Mutations in a nanobody modelled against a thioredoxin-like protein

The starting design was a 122-residue nanobody that sat against helices and loops of a thioredoxin-like fold domain-containing protein from unclassified Paracoccaceae. All structures and binding effects described here were computed, and none was measured.

Target sequence: MRKLIQTTVTAVMIATAQASAAYELIMVEQQGCHYCERWKEEIGPIYPKTDVGMFAPIRMVDITNVDSTPEIAAAVVFTPTFIITDGERELTRMEGYMSEDFFWGVLEMILERETEFKATGR

Starting nanobody sequence: QVQLQESGGGLVQAGGSLRLSCAASGNISSINRMGWYRQAPGKEREFVASISWIGSTNYADSVKGRFTISRDNAKNTVYLQMNSLKPEDTAVYYCAVRKSYRLVGDTDPDYWGQGTQVTVSS

Modelled complex:
């Protein structure tokens, strides 16, 4: 009597937890940039404590390193330039720094449009 | 100091409309986020809508599609157009001003108006 070898195919169910994209805010800066220093004084200390700052942590890139930064999709001609990435690619950018309230308003609008970010409704 | 003066409240039949106004005066930044909260009898105060200087809006789910917030920066005035009013919209409506950013865990407005009564009869 030939015993048939039963091959049990164990289906491995891969529970894919949807990993959140690792969003970043890249600030392209350079030495001697007056508006970069204003941003660092006015926004810098607060940014990591905010809901947008937790969602898209800041990363500084000197303008001389733009070509070696693969997330940055195009040349940078203004400093500061703020670039929102999903951790791999540039989604959009915001050139210049005008004021605190303008920075926060535009950044929130971009994140709500381009990402799954939801302001707390306030 | 910032002072907020609401107007436009009143009595209206269900299905009707009202337009609330809130004029801001004092040392207000024209870039701050302004909004509306409401408190019904026996309930906690709840968020209704907000708008930033640049026009970014947020709405509570219960009012989306019925209420529209707008802002006249030249007059430092925010408006709430309330359409398709329901008895459940009966409340004191408060104008409020908040910072343009949100610290994690901090959702409270910085300045409040005195409130205006909206009563929706069935």
């Amino acid at each position: 009597m030939r015993k048939l070898i039963q091959t049990t195919v164990t289906a491995v169910m891969i529970a894919t937890a949807q990993a959140s994209a690792a969003y970043e805010l890249i600030m392209v800066e350079q030495q001697g940039c007056h508006y970069c220093e204003r941003w660092k004084e006015e926004i810098g200390p607060i940014y990591p404590k905010t809901d947008v700052g937790m969602f898209a942590p800041i990363r500084m890139v000197d303008i001389t390193n733009v070509d070696s930064t693969p997330e940055i999709a195009a040349a940078v001609v203004f400093t500061p330039t703020f670039i929102i990435t999903d951790g791999e690619r540039e989604l959009t950018r915001m050139e210049g720094y005008m004021s605190e309230d303008f920075f926060w308003g535009v950044l929130e609008m971009i994140l709500e449009r381009e990402t799954e970010f939801k302001a707390t409704g306030r | 100091q910032v002072q907020l003066q609401e107007s436009g409240g009143g009595l209206v039949q269900a299905g009707g409309s009202l337009r609330l106004s809130c004029a801001a005066s004092g040392n207000i930044s024209s870039i701050n986020r302004m909004g509306w909260y409401r408190q019904a009898p026996g309930k906690e105060r709840e968020f209704v809508a907000s708008i930033s200087w640049i026009g970014s809006t947020n709405y509570a789910d219960s009012v989306k599609g019925r209420f529209t917030i707008s802002r006249d920066n030249a007059k430092n005035t925010v408006y709430l157009q309330m359409n398709s009013l329901k008895p459940e919209d009966t409340a004191v409506y408060y104008c409020a001003v908040r910072k343009s950013y949100r610290l994690v865990g901090d959702t409270d407005p910085d300045y409040w108006g005195q409130g205006t009564q909206v009563t929706v009869s069935s």

Residues were numbered sequentially along each chain. The binder's CDR3 loop lay across target Ile46, Lys49, Thr50, Asp51 and Trp104. From CDR1, Ser29 hydrogen-bonded to target Asp101 and Arg33 paired with target Glu108, while framework Tyr37 and Phe47 rested against target Arg122.

(1) The first variant had glycine in place of binder Arg102, which had contacted target Thr120 and held Asp51 through packing, a salt bridge and a hydrogen bond between backbones. It was predicted to bind far more weakly than the starting design. No reliable pose emerged, but losing the charge pair and loosening CDR3 were plausible causes.

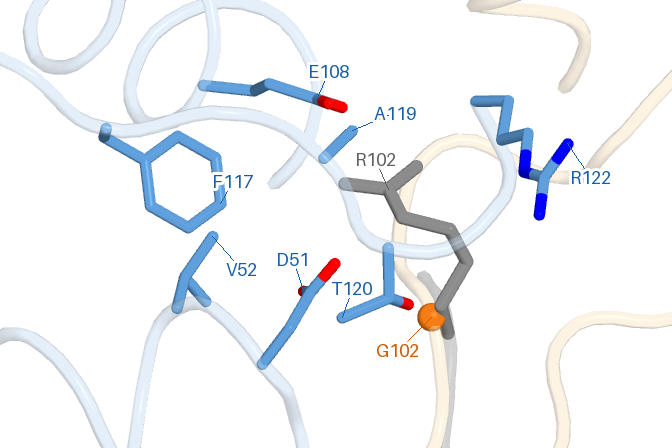
Glycine (orange) in place of binder Arg102 (gray), with target residues in blue, including Asp51, Glu108 and Thr120. Here and below, any dashes link polar atoms that lie close in one sampled model; the text follows the consensus of the predictions, so the two can differ.

(2) Alanine was tried in place of CDR2 Thr57, which had no lasting contact with the target. The mutation was predicted to be neutral and was not kept. Alanine likewise made no persistent contact, consistent with a position outside the interface.

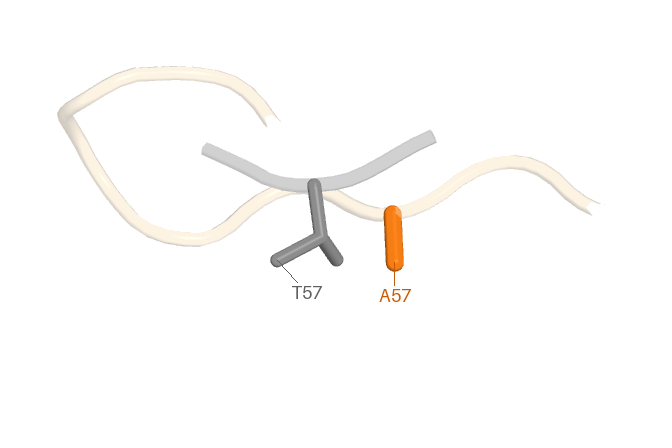
Alanine in place of binder Thr57, with no target residue near enough to show.

(3) Histidine was put in place of CDR3 Leu103, which had rested against target Lys49. This was computed to be strongly unfavorable, and the complex could not be modelled with confidence. Leucine may have suited the hydrocarbon stretch of the lysine better than a polar ring did.

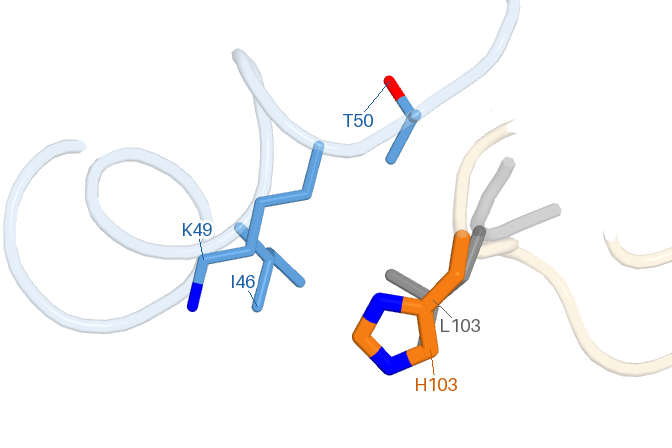
Histidine in place of binder Leu103, near target Ile46, Lys49 and Thr50.

(4) This CDR3 variant combined leucine in place of Arg98, which had grazed target Arg122, with proline in place of Ser100, which had hydrogen-bonded to target Asp101 and touched Trp104. It was predicted to bind more tightly and became the running best. Leu98 packed against target Arg122, Pro100 kept the Trp104 contact, and binder Asn58 gained a hydrogen bond to the Arg122 backbone. Relief of repulsion between arginines or a stiffer loop might have helped, but neither mutation was tested alone.

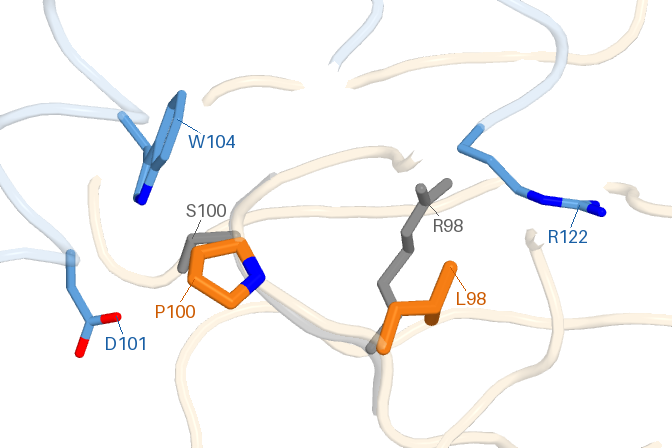
Leucine and proline in place of binder Arg98 and Ser100, with target Asp101, Trp104 and Arg122.

(5) Phenylalanine went in place of CDR1 Ile31, which had lacked a stable partner. Predicted to be beneficial, the mutation was carried forward. The ring lay against target Asp101 and Phe102, probably covering surface that isoleucine had left exposed. Binder Tyr37 and Trp53 also gained hydrogen bonds to the backbones of target Gly121 and Gly105, respectively, although binder Arg102 lost its packing against Asp51.

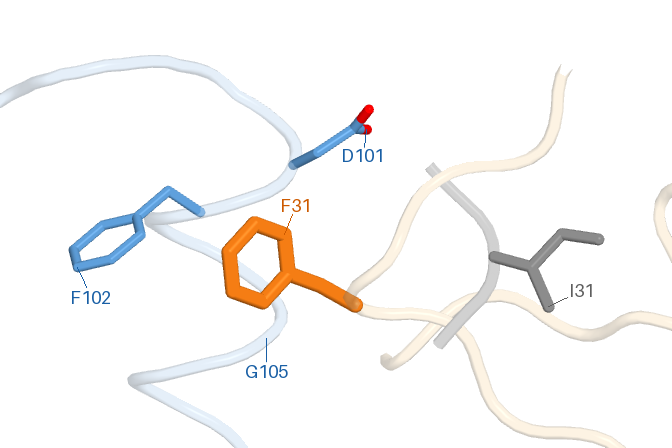
Phenylalanine in place of binder Ile31, with the earlier binder overlaid on the new pose, beside target Asp101, Phe102 and Gly105.

(6) Asparagine was tried in place of CDR2 Ser52, which had only brushed target Glu108 and Glu112. The result was computed to be favorable, and this variant became the running best. Asn52 hydrogen-bonded to Glu112, suggesting that the longer side chain brought a donor within reach of the carboxylate. That apparently outweighed losing a salt bridge from binder Arg33 to Glu112 and framework contacts with target Gly121.

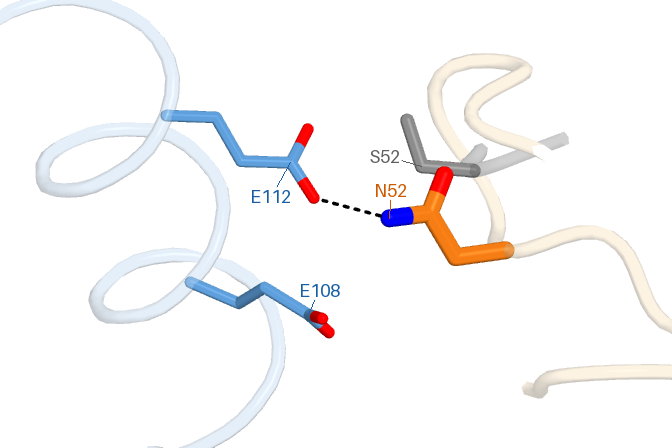
Asparagine in place of binder Ser52, with target Glu108 and Glu112.

(7) Serine in place of binder Tyr101 was paired with tyrosine in place of Leu103. Tyr101 had spanned target Ile46, Thr50 and Trp104, and Leu103 had touched Lys49. The variant was predicted to bind far more weakly than the running best. Ser101 retained only Trp104, while Tyr103 reached Ile46 and Lys49. Lost bulk at position 101 was a possible cause, although the two effects could not be separated.

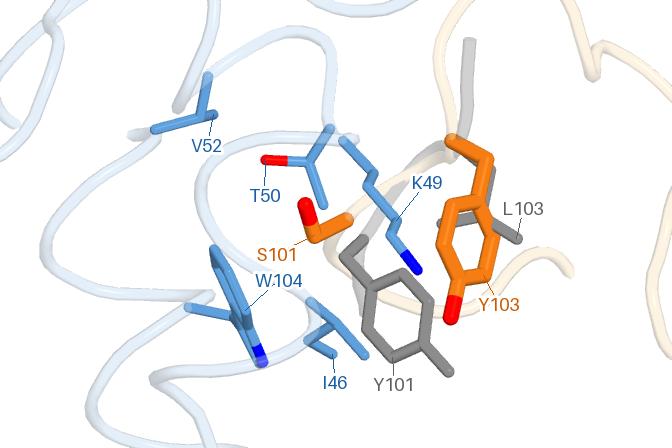
Serine and tyrosine in place of binder Tyr101 and Leu103, near target Ile46, Lys49, Thr50 and Trp104.

(8) Methionine went in place of binder Phe31, which by then contacted target Asp101, Phe102 and Gly105. The mutation was predicted to be deleterious. Methionine kept Asp101 and Phe102 but missed Gly105, so a flat ring probably covered this helix surface better than a flexible chain.

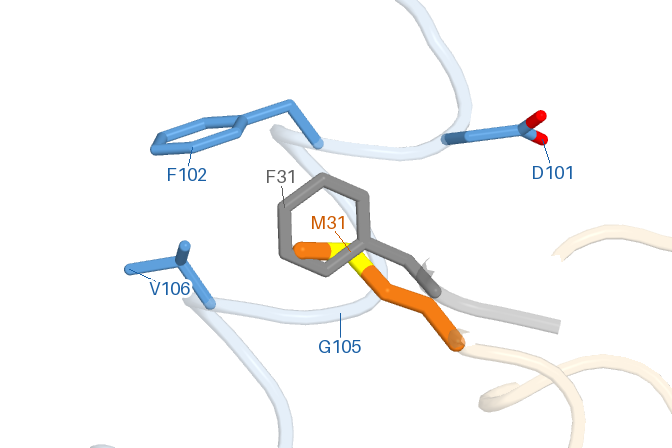
Methionine in place of binder Phe31, beside target Asp101, Phe102, Gly105 and Val106.

(9) Glycine was put in place of CDR1 Ser29, which had packed against target Asp101 and hydrogen-bonded to it. Weaker binding was predicted. With the hydroxyl gone, the position had no persistent contact, and gains elsewhere, including a salt bridge from binder Arg33 to target Glu112, apparently did not compensate.

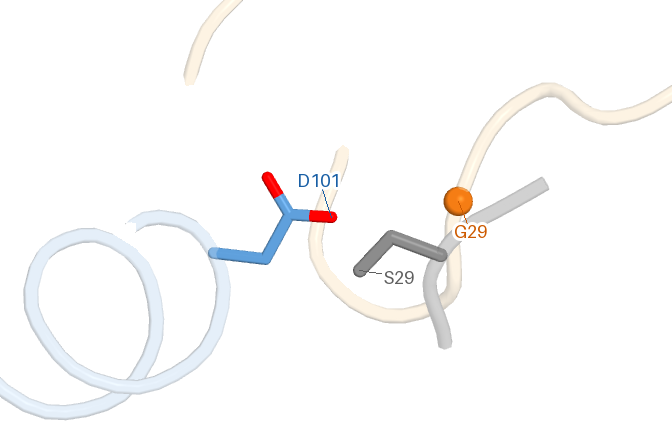
Glycine in place of binder Ser29, with target Asp101.

(10) Glutamate was tried in place of CDR1 Arg33, which in the running best hydrogen-bonded to the backbone of target Arg122. The charge reversal was computed to be unfavorable. Glu33 formed a salt bridge with Arg122 but sat close to target Glu108, where repulsion probably cost more than the new pairing returned.

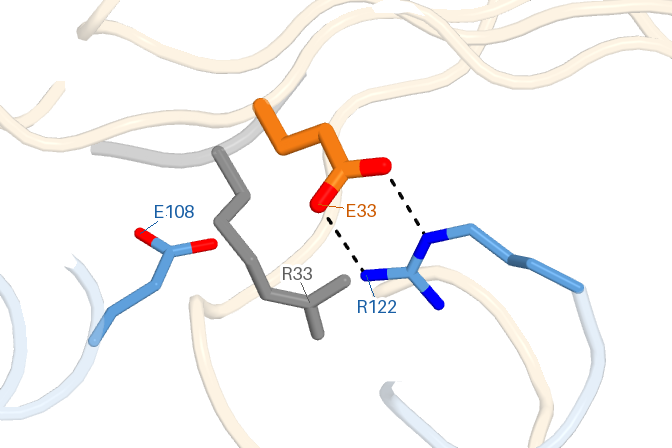
Glutamate in place of binder Arg33, near target Glu108 and Arg122.

(11) This variant had methionine in place of binder Tyr101, the residue lying against target Ile46, Thr50 and Trp104. The mutation was predicted to be neutral, and tyrosine was retained. Methionine still touched Thr50 and Trp104, suggesting that a long nonpolar chain could stand in for the ring even without reaching Ile46.

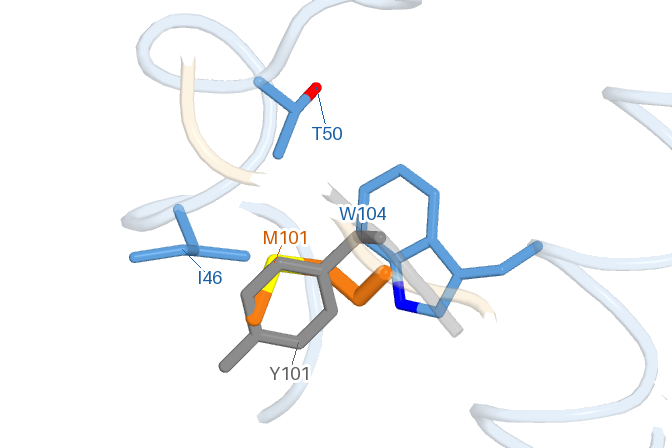
Methionine in place of binder Tyr101, with target Ile46, Thr50 and Trp104.

(12) Histidine was next put in place of Tyr101, against the same target patch. This variant was predicted to bind more weakly. His101 packed against Trp104 and hydrogen-bonded to it but lost Ile46 and Thr50, so the smaller, more polar ring seemed to cover too little surface.

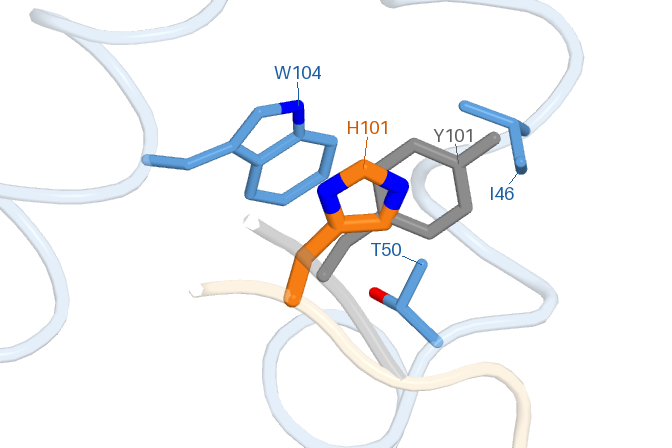
Histidine in place of binder Tyr101, beside target Ile46, Thr50 and Trp104.

(13) Tyrosine went in place of binder Arg33, the hydrogen-bond partner of the target Arg122 backbone. It was predicted to be strongly deleterious. Tyr33 hydrogen-bonded to target Glu108 and lay against Glu108 and Arg122, while binder Trp53 lost its bond to the target Gly105 backbone. Removing a positive charge beside acidic residues may have hurt, as with glutamate, and the ring may also have disturbed CDR2.

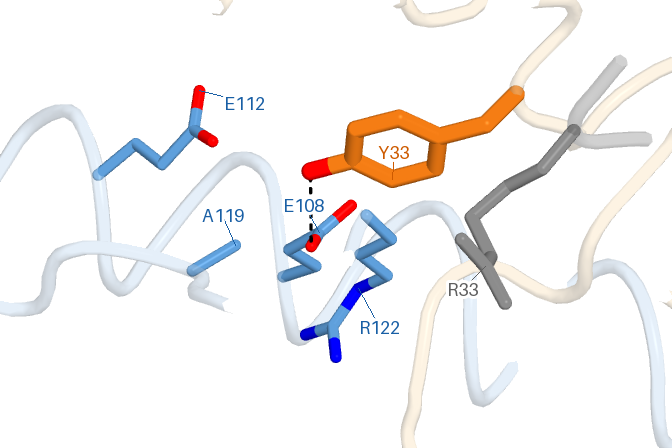
Tyrosine in place of binder Arg33, near target Glu108, Glu112, Ala119 and Arg122.

(14) Aspartate was tried in place of CDR2 Ser56, which had hydrogen-bonded to target Glu112. The mutation was computed to be unfavorable. Although Asp56 formed a salt bridge with target Arg113, it replaced a donor with a negative charge beside Glu112, the likely source of the penalty.

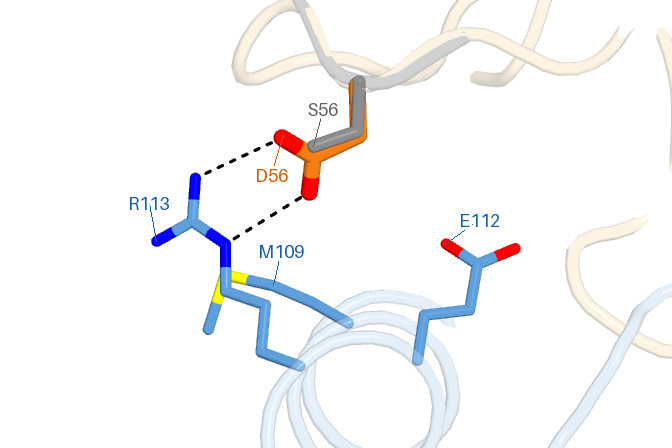
Aspartate in place of binder Ser56, with the earlier binder overlaid on the new pose, beside target Met109, Glu112 and Arg113.

(15) Threonine was put in place of binder Tyr101, which had covered target Ile46, Thr50 and Trp104. Binding was predicted to weaken. Thr101 touched only Trp104, adding a hydrogen bond there, and neighboring binder Pro100 lost its contact with that tryptophan. A polar bond again seemed a poor substitute for broad packing.

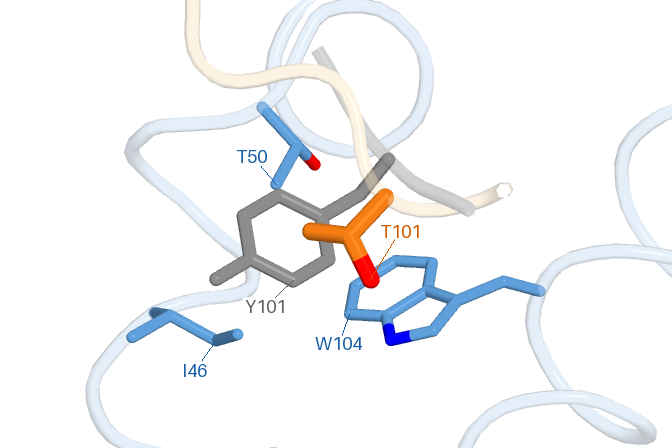
Threonine in place of binder Tyr101, with target Ile46, Thr50 and Trp104.

(16) Tyrosine in place of binder Asn52, which had hydrogen-bonded to target Glu112, was combined with arginine in place of Pro100, which had rested on target Asp101 and Trp104. The pair was computed to be strongly unfavorable. Tyr52 kept the Glu112 bond and added packing, and Arg100 formed salt bridges with target Glu100 and Asp101. However, binder Trp53 lost its hold on target Gly105, and Ser29 its packing against Asp101. The larger side chains may have displaced these neighbors, but neither mutation could be blamed individually.

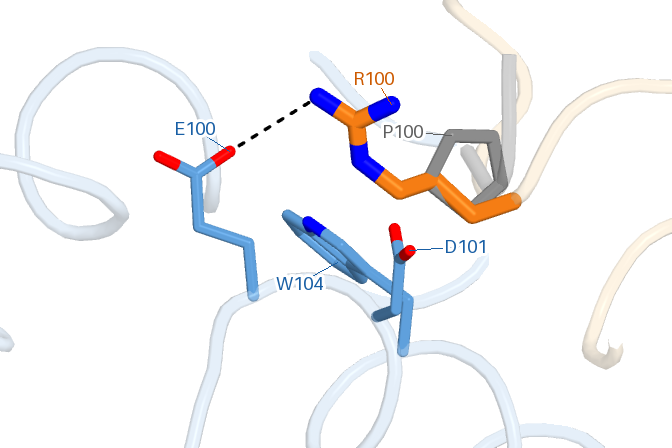
Arginine in place of binder Pro100, near target Glu100, Asp101 and Trp104.

The best design overall was variant 6, which carried Phe31, Asn52, Leu98 and Pro100. It was predicted to bind far more tightly than the starting design, with a confidently modelled interface.

Final nanobody sequence: QVQLQESGGGLVQAGGSLRLSCAASGNISSFNRMGWYRQAPGKEREFVASINWIGSTNYADSVKGRFTISRDNAKNTVYLQMNSLKPEDTAVYYCAVLKPYRLVGDTDPDYWGQGTQVTVSS

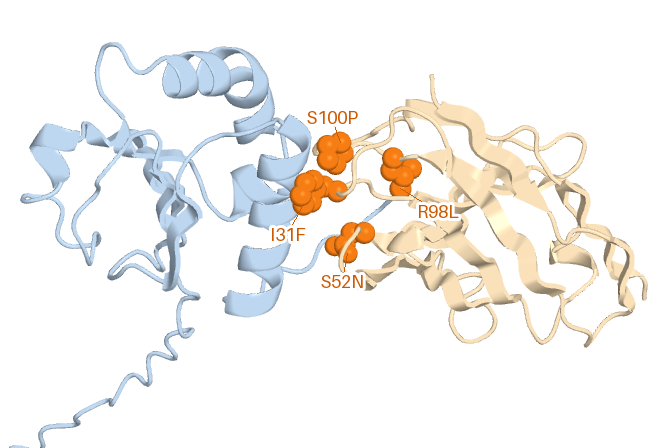
The whole final complex, with the target pale blue, the binder pale orange and side chains differing from the start as orange spheres.

In CDR3, the predictions favored a large, mostly nonpolar residue at 101, either tyrosine or methionine, reaching both target Thr50 and Trp104. They also favored Arg102 paired with target Asp51, Leu103 against target Lys49, and Leu98 with Pro100 as a combination. In CDR1, they preferred a hydroxyl at 29 for target Asp101, an aromatic ring at 31 over target Phe102 and Gly105, and arginine at 33. In CDR2, small neutral donors at 52 and 56 suited target Glu112, while Trp53 and Ile54, which were never varied, covered target Met109.

The predictions argued against acidic side chains near target Glu108 or Glu112, smaller polar residues at binder position 101, glycine at 29 or 102, and histidine at 103. Bulky replacements that coincided with binder Trp53 losing its bond to target Gly105 also fared poorly, despite making new contacts of their own.